# Reshaping a nanobody against a response regulator

A methionine stands out from a helix on this target, with leucines beside it and glutamates at the edge of the patch. The target is a response regulator transcription factor from an uncultured Rhodoblastus species, and the binder is a nanobody.

Target sequence: MTIKKAKKEVTVNACQTTHVVTAHRATRHSLDMLLKLEGYTVKTYGSARSLLAAIDTTDTGCILTDVQLPGMNGLDLLAALNERGVYLPAIVMSGLPDAEIEMTARMRGAVHFFETPLDPEILLAAIRNTFKQTQS

Starting nanobody: EVQLVESGGGLVQTGGSLRLSCTASGSISFNGAMGWYRQVPGTQYELVAGINGNGNLNYEDSVKGRFTISRDNAKNTLYLQMNSLKPEDTGMYYCAGRKKNSFGISWGQGTQVTVSS

The predicted pose of the binder on its target:
């Protein structure tokens, strides 16, 4: 493994994008700051519809979304992305998880499903693992 | 109440250098990610440089090769060496840090960096 290839994961991590969807402005700000501090490029959205207006098939990265969003919810967001041909891996969070919500999320591209409030180290590990899987 | 205390800001001419320091007050150390943000008036905060929780460095593209972030764990101090400063580097610079297993990010009060033509 060359120095560049041994450090390839670090350099690529600095370019990796997390698309964050949550209706809570304080949470968006906190996640934006935390994930940027951890080395990610971050784009935040207050609604599922604002993500859909901004994203297309040329975008890369992963999606971090709540299920419970006003209007179009996070599961509907994943379905809409699939219909558009946007197949980014998704990390889905729910304050009210159940097996059917999780199964639906996973069928629609979720690679992780978590109950909130979530341990920040579990979230960060999930994001790292998501990018390792998509880059290999 | 733990505070991050920045120092080293000031007025400098284009091409000059500054070294920012950030020390946690009290006995608490930040063992997660740490970094420097800046805000140019009328804009959002942007990450300038960081050391993530795994020790990996990251830099905003416009500062790569000019700025160097480093950390002295024994002194619980984060540094930003800023070389070849440009007027567009002018702004308020904030130290930020977190402990592992916390979503909380602690912020300093900021230190002003002004780069004159």
């Amino acid at each position: 493994m060359t120095i560049k290839k041994a450090k390839k994961e670090v350099t690529v991590n600095a370019c990796q994008t997390t698309h964050v969807v949550t209706a809570h402005r304080a949470t968006r700000h906190s996640l934006d700051m935390l994930l940027k501090l951890e080395g990610y490029t971050v784009k935040t959205y207050g609604s599922a519809r604002s993500l859909l207006a901004a994203i297309d098939t040329t975008d890369t990265g992963c999606i971090l979304t709540d299920v419970q969003l006003p209007g179009m919810n996070g599961l509907d967001l994943l379905a809409a992305l699939n219909e558009r041909g946007v197949y980014l891996p998704a990390i889905v969070m729910s304050g009210l998880p159940d097996a059917e919500i999780e199964m639906t999320a996973r069928m629609r591209g979720a690679v992780h499903f978590f109950e909130t409030p979530l341990d920040p180290e579990i979230l960060l590990a999930a994001i790292r693992n998501t990018f390792k899987q998509t880059q290999s | 109440e733990v505070q991050l205390v920045e120092s080293g800001g000031g007025l400098v001419q284009t091409g000059g250098s500054l070294r920012l320091s950030c020390t946690a007050s009290g006995s608490i150390s930040f063992n997660g990610a740490m970094g420097w943000y800046r805000q140019v008036p009328g804009t959002q905060y942007e990450l300038v440089a960081g050391i993530n929780g795994n020790g990996n460095l990251n830099y905003e593209d416009s500062v790569k090769g000019r700025f160097t972030i480093s950390r002295d764990n024994a002194k619980n101090t984060l540094y930003l060496q800023m070389n070849s400063l440009k007027p567009e580097d002018t702004g308020m610079y904030y130290c930020a840090g977190r402990k592992k297993n916390s979503f909380g990010i602690s912020w300093g009060q900021g230190t002003q960096v002004t780069v004159s033509s």

Nothing here has been measured: the structures and the effects on binding are all computed. Numbering runs sequentially along each chain, without an antibody scheme.

That methionine is the target's Met33, and at the start the binder surrounds it with Tyr37, Tyr45, Ile105 and Trp107. Each step makes replacements in the working design, the best one so far.

## Step 1: M34A+K100P+G104D

Carrying M34A+K100P+G104D, the binder is predicted to hold the target more strongly than the starting design does. In CDR3, Asp104 makes a hydrogen bond to target Ser30 where glycine had no steady contact, while Pro100 gives up the lysine's packing against target Glu121. Binder position 34 only grazes target Leu37 either way, and binder Asn58 eases off target Gly39. The new hydrogen bond may explain the gain, though it is not tested alone. All three replacements are kept.

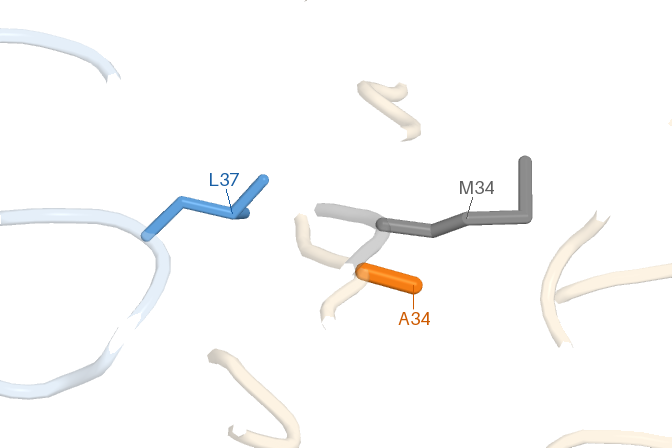
M34A near target Leu37, with the old side chain gray, the new one orange and the target's residues blue. These views use one predicted model apiece and draw its polar contacts as dashes; the description keeps to bonds found in a majority of the models.

## Step 2: N101G+F103L

Predicted binding with N101G+F103L worsens. In CDR3, Phe103 lies against target Leu31, Leu118, Pro120 and Leu123, but leucine retains only Pro120, probably leaving this hydrophobic patch poorly covered. Binder position 101 brushes target Pro120 before and after. The working design stands.

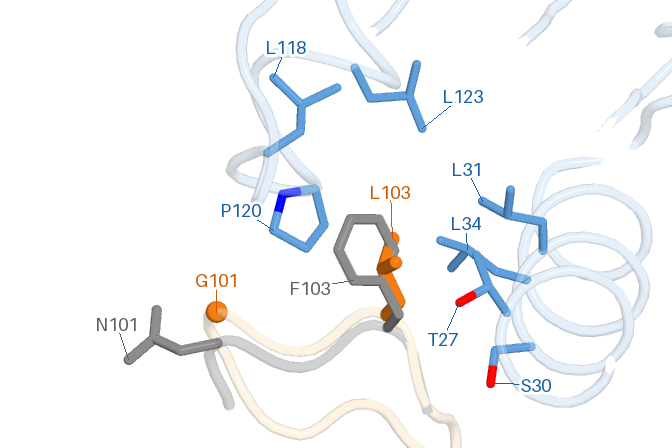
F103L+N101G beside target Leu31, Leu118, Pro120 and Leu123.

## Step 3: A33K+I105W

The A33K+I105W variant is expected to lose a great deal of affinity and is dropped. It cannot be placed on the target with confidence, so only the old contacts offer clues. Ala33 in CDR1 sits against target Leu37 and Glu38, and Ile105 in CDR3 against target Met33, Leu34 and Leu37. Either larger side chain may simply lack room.

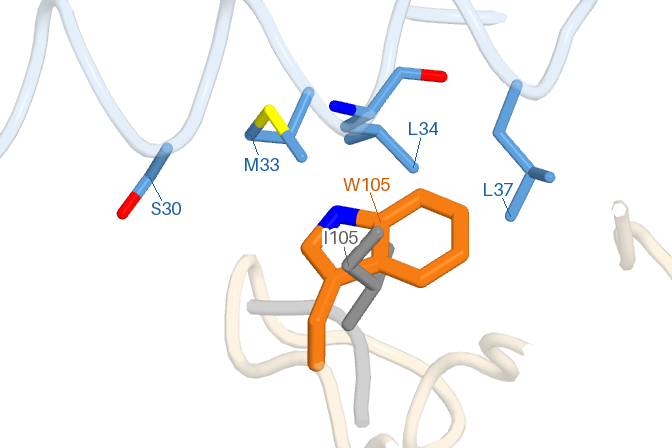
I105W laid onto the earlier pose, near target Met33, Leu34 and Leu37.

## Step 4: I28A+F103I

With I28A+F103I, the modelled interaction is stronger than the working design's, and both replacements are kept. Binder Ile103 trades target Leu118 and Leu123 for Thr27, Ser30 and Leu34, while retaining Leu31 and Pro120. Isoleucine branches close to the backbone, which may suit this helix face. Position 28 in CDR1 has no lasting contact in either form, so F103I is the likelier cause.

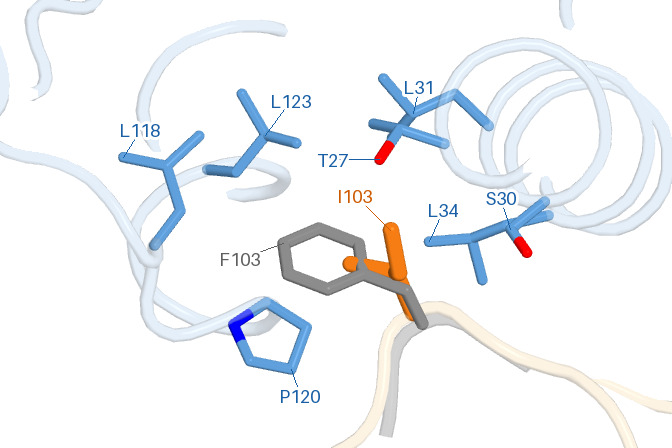
F103I among target Thr27, Ser30, Leu31, Leu34 and Pro120.

## Step 5: N58D+R98H+S102G

Computed binding with N58D+R98H+S102G worsens sharply, and no reliable pose emerges. Arg98 in CDR3 rests on target Leu34 and forms salt bridges with target Glu38 and Glu121, which a shorter, mostly neutral histidine is unlikely to reproduce. Binder Asn58 and Ser102 only skim target Gly39 and Pro120, respectively. The set is discarded.

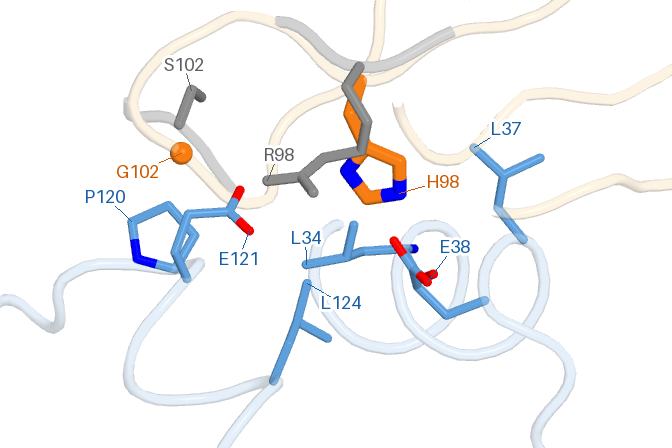
R98H+S102G laid onto the earlier pose, near target Leu34, Glu38, Pro120 and Glu121.

## Step 6: G97R+N101A

The G97R+N101A variant is predicted to lose affinity and is set aside. Before and after, CDR3 positions 97 and 101 make only glancing contact with target Leu37 and Pro120, respectively. The contacts do not explain the loss.

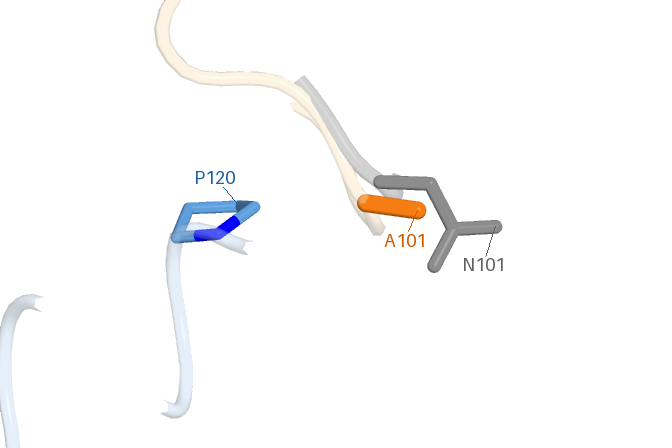
N101A beside target Pro120.

## Step 7: N54R+I105V

Carrying N54R+I105V, the binder forms a weaker predicted interaction. In CDR2, Asn54 hardly reaches target Arg128, whereas Arg54 presses against it, bringing like charges together. Binder Val105 keeps the isoleucine's contacts with target Met33 and Leu34 and adds Leu37, so repulsion seems the more plausible culprit. Neither replacement is kept.

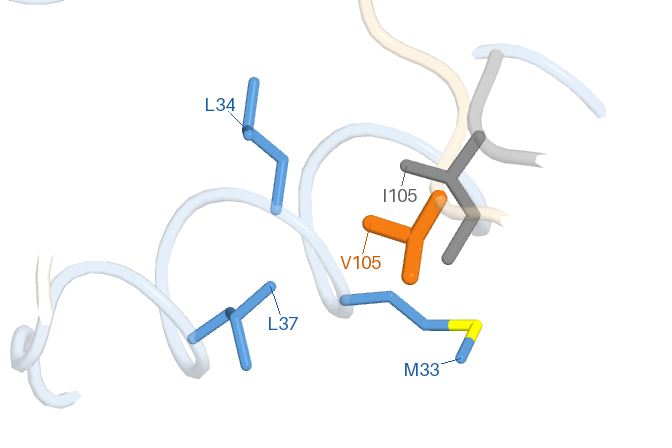
I105V beside target Met33, Leu34 and Leu37.

## Step 8: G35L+G53H

Modelled binding with G35L+G53H falls steeply, leaving no trustworthy pose. Gly35 in CDR1 lies just within reach of target Leu37, and the backbone of Gly53 in CDR2 hydrogen bonds to target Glu38. Adding side chains here could crowd the interface or distort the backbone. Both glycines stay.

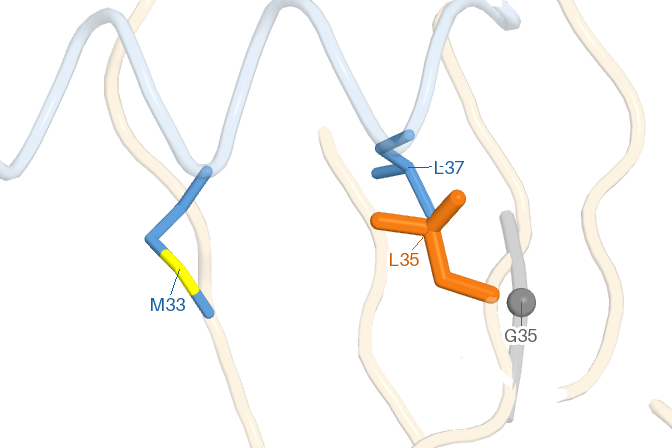
G35L laid onto the earlier pose, near target Met33 and Leu37.

## Step 9: N52I+S102R

The N52I+S102R variant is expected to bind far more weakly and is dropped. Its pose is uncertain. Asn52 in CDR2 nestles against target Glu38 and hydrogen bonds to its backbone, a bond that an isoleucine side chain cannot make. Binder Arg102 also adds bulk where serine just brushes target Pro120, so either replacement could be responsible.

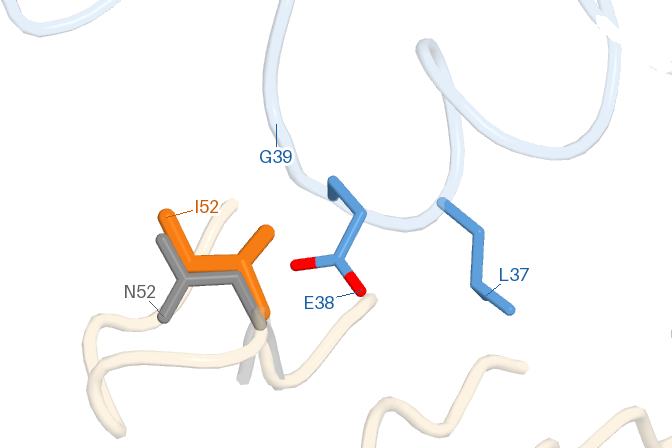
N52I laid onto the earlier pose, near target Leu37, Glu38 and Gly39.

## Step 10: N52T+R98V+S102T

With N52T+R98V+S102T, the computed interaction is weaker than the working design's. Binder Thr52 still touches target Glu38 but loses the hydrogen bond, and binder Val98 keeps target Leu34 but loses the salt bridges. Binder Thr102 stays peripheral. Extra packing elsewhere, on target Leu37 and Leu118, apparently cannot make up for the missing polar contacts. Nothing is carried forward.

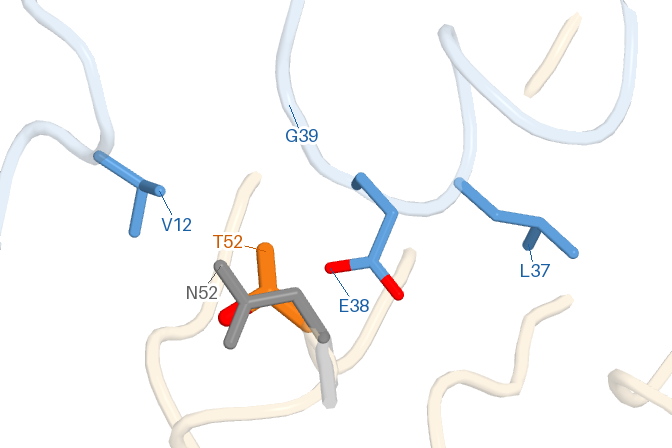
N52T beside target Leu37, Glu38 and Gly39.

## Step 11: A33N+G97P

Predicted binding with A33N+G97P worsens greatly, and the variant has no dependable pose. Asparagine may be too large or too polar where binder Ala33 meets target Leu37 and Glu38. Proline could strain the base of CDR3, where Gly97 grazes the same leucine. The working design is unchanged.

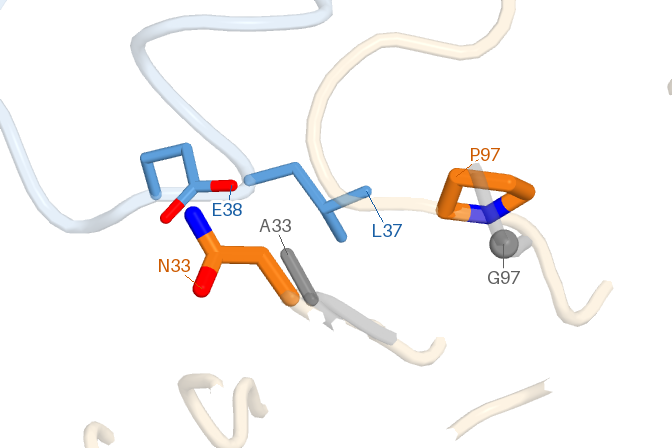
A33N+G97P laid onto the earlier pose, near target Leu37 and Glu38.

## Step 12: N54G+I105L

The N54G+I105L variant is predicted to gain affinity and becomes the working design. Binder Leu105 adds target Leu37 to the isoleucine's Met33 and Leu34 contacts, and binder Gly54 loses a faint contact with target Arg128. Binder Tyr37 also settles onto Leu37, while binder Ala33 leaves target Glu38. Better hydrophobic packing may help, but Val105 also reaches Leu37 in step 7, and neither replacement is tested alone.

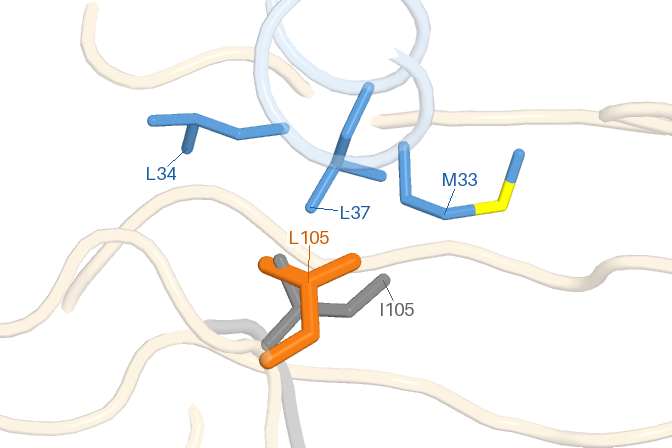
I105L beside target Met33, Leu34 and Leu37.

## Step 13: L57T+I103L

Carrying L57T+I103L, the binder has a weaker modelled interaction, so the pair is discarded. Binder Leu103 keeps target Leu31 and Pro120 but loses Thr27, Ser30 and Leu34, suggesting a poorer fit, as in step 2. In CDR2, position 57 stays clear of the target, yet Asn52 and Gly53 lose their hydrogen bonds to target Glu38. New packing by binder Ala33 and Asn58 apparently does not compensate.

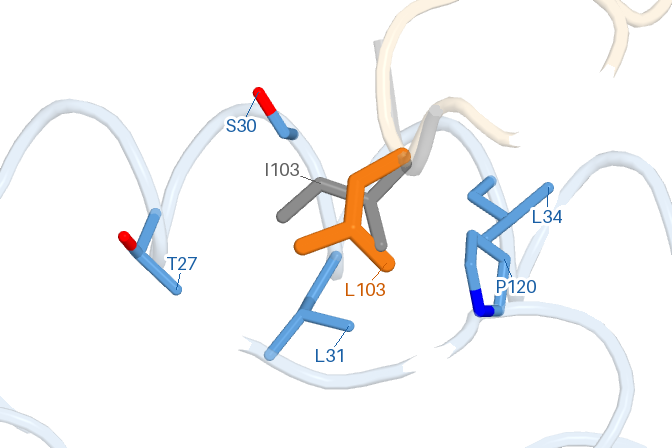
I103L among target Thr27, Ser30, Leu31, Leu34 and Pro120.

## Step 14: R98Y+S102T

Computed binding with R98Y+S102T worsens sharply. Binder Tyr98 packs along target Ser30, Met33 and Leu34 and hydrogen bonds to the backbone there, but the salt bridges are gone. The pose shifts, and binder Tyr37 and Asn52 lose their hydrogen bonds, suggesting that the arginine helps position the whole nanobody. Binder position 102 still only skims target Pro120. Neither replacement is kept.

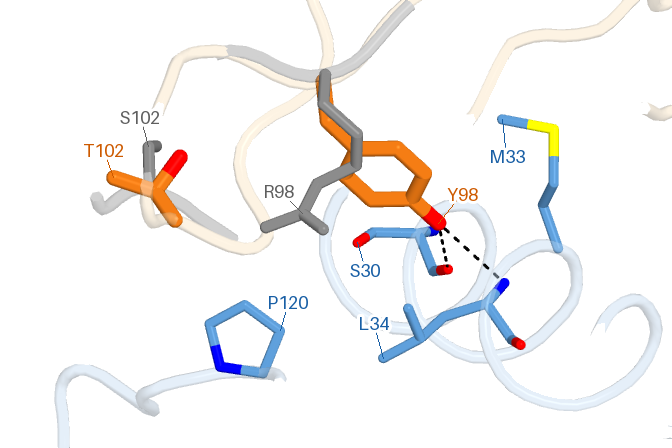
R98Y+S102T near target Ser30, Met33, Leu34 and Pro120, with the old binder laid onto the new pose.

## Step 15: R98D+N101G

The R98D+N101G variant is expected to lose much of its affinity and is dropped. In place of the arginine's salt bridges, binder Asp98 puts a negative charge near target Glu38, probably turning attraction into repulsion. Binder position 101 remains at the fringe of target Pro120.

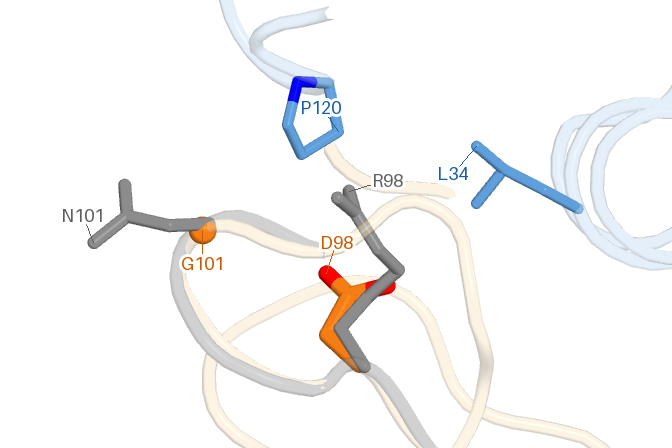
R98D+N101G near target Leu34 and Pro120, with the old binder laid onto the new pose.

## What this target wants

The best design comes from step 12. It carries I28A+M34A+N54G+K100P+F103I+G104D+I105L and is predicted to bind far better than the start, with a confidently modelled interface.

Final sequence: EVQLVESGGGLVQTGGSLRLSCTASGSASFNGAAGWYRQVPGTQYELVAGINGGGNLNYEDSVKGRFTISRDNAKNTLYLQMNSLKPEDTGMYYCAGRKPNSIDLSWGQGTQVTVSS

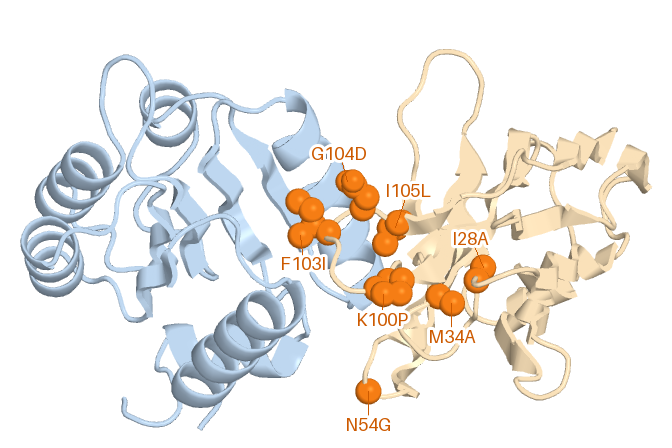
The final complex, with the target pale blue, the binder pale orange and side chains that differ from the start as orange spheres.

The predictions favor a hydrophobic cover over the target's Met33, Leu34 and Leu37, built from the binder's Leu105 and its framework residues Tyr37, Leu47 and Trp107. Shape appears to matter at binder position 103, where designs with isoleucine, reaching from target Thr27 to Pro120, fare better than those with phenylalanine or leucine.

Around that core, they favor arginine at binder position 98, bridging target Glu38 and Glu121. They also favor hydrogen bonds from binder Asn52 and Gly53 to target Glu38, and from binder Asp104 to target Ser30.

They disfavor replacing Arg98, enlarging binder positions 33, 35, 53 and 97, putting tryptophan at 105, and placing a positive charge beside target Arg128. Every step changes several residues together, so each of these preferences is an inference.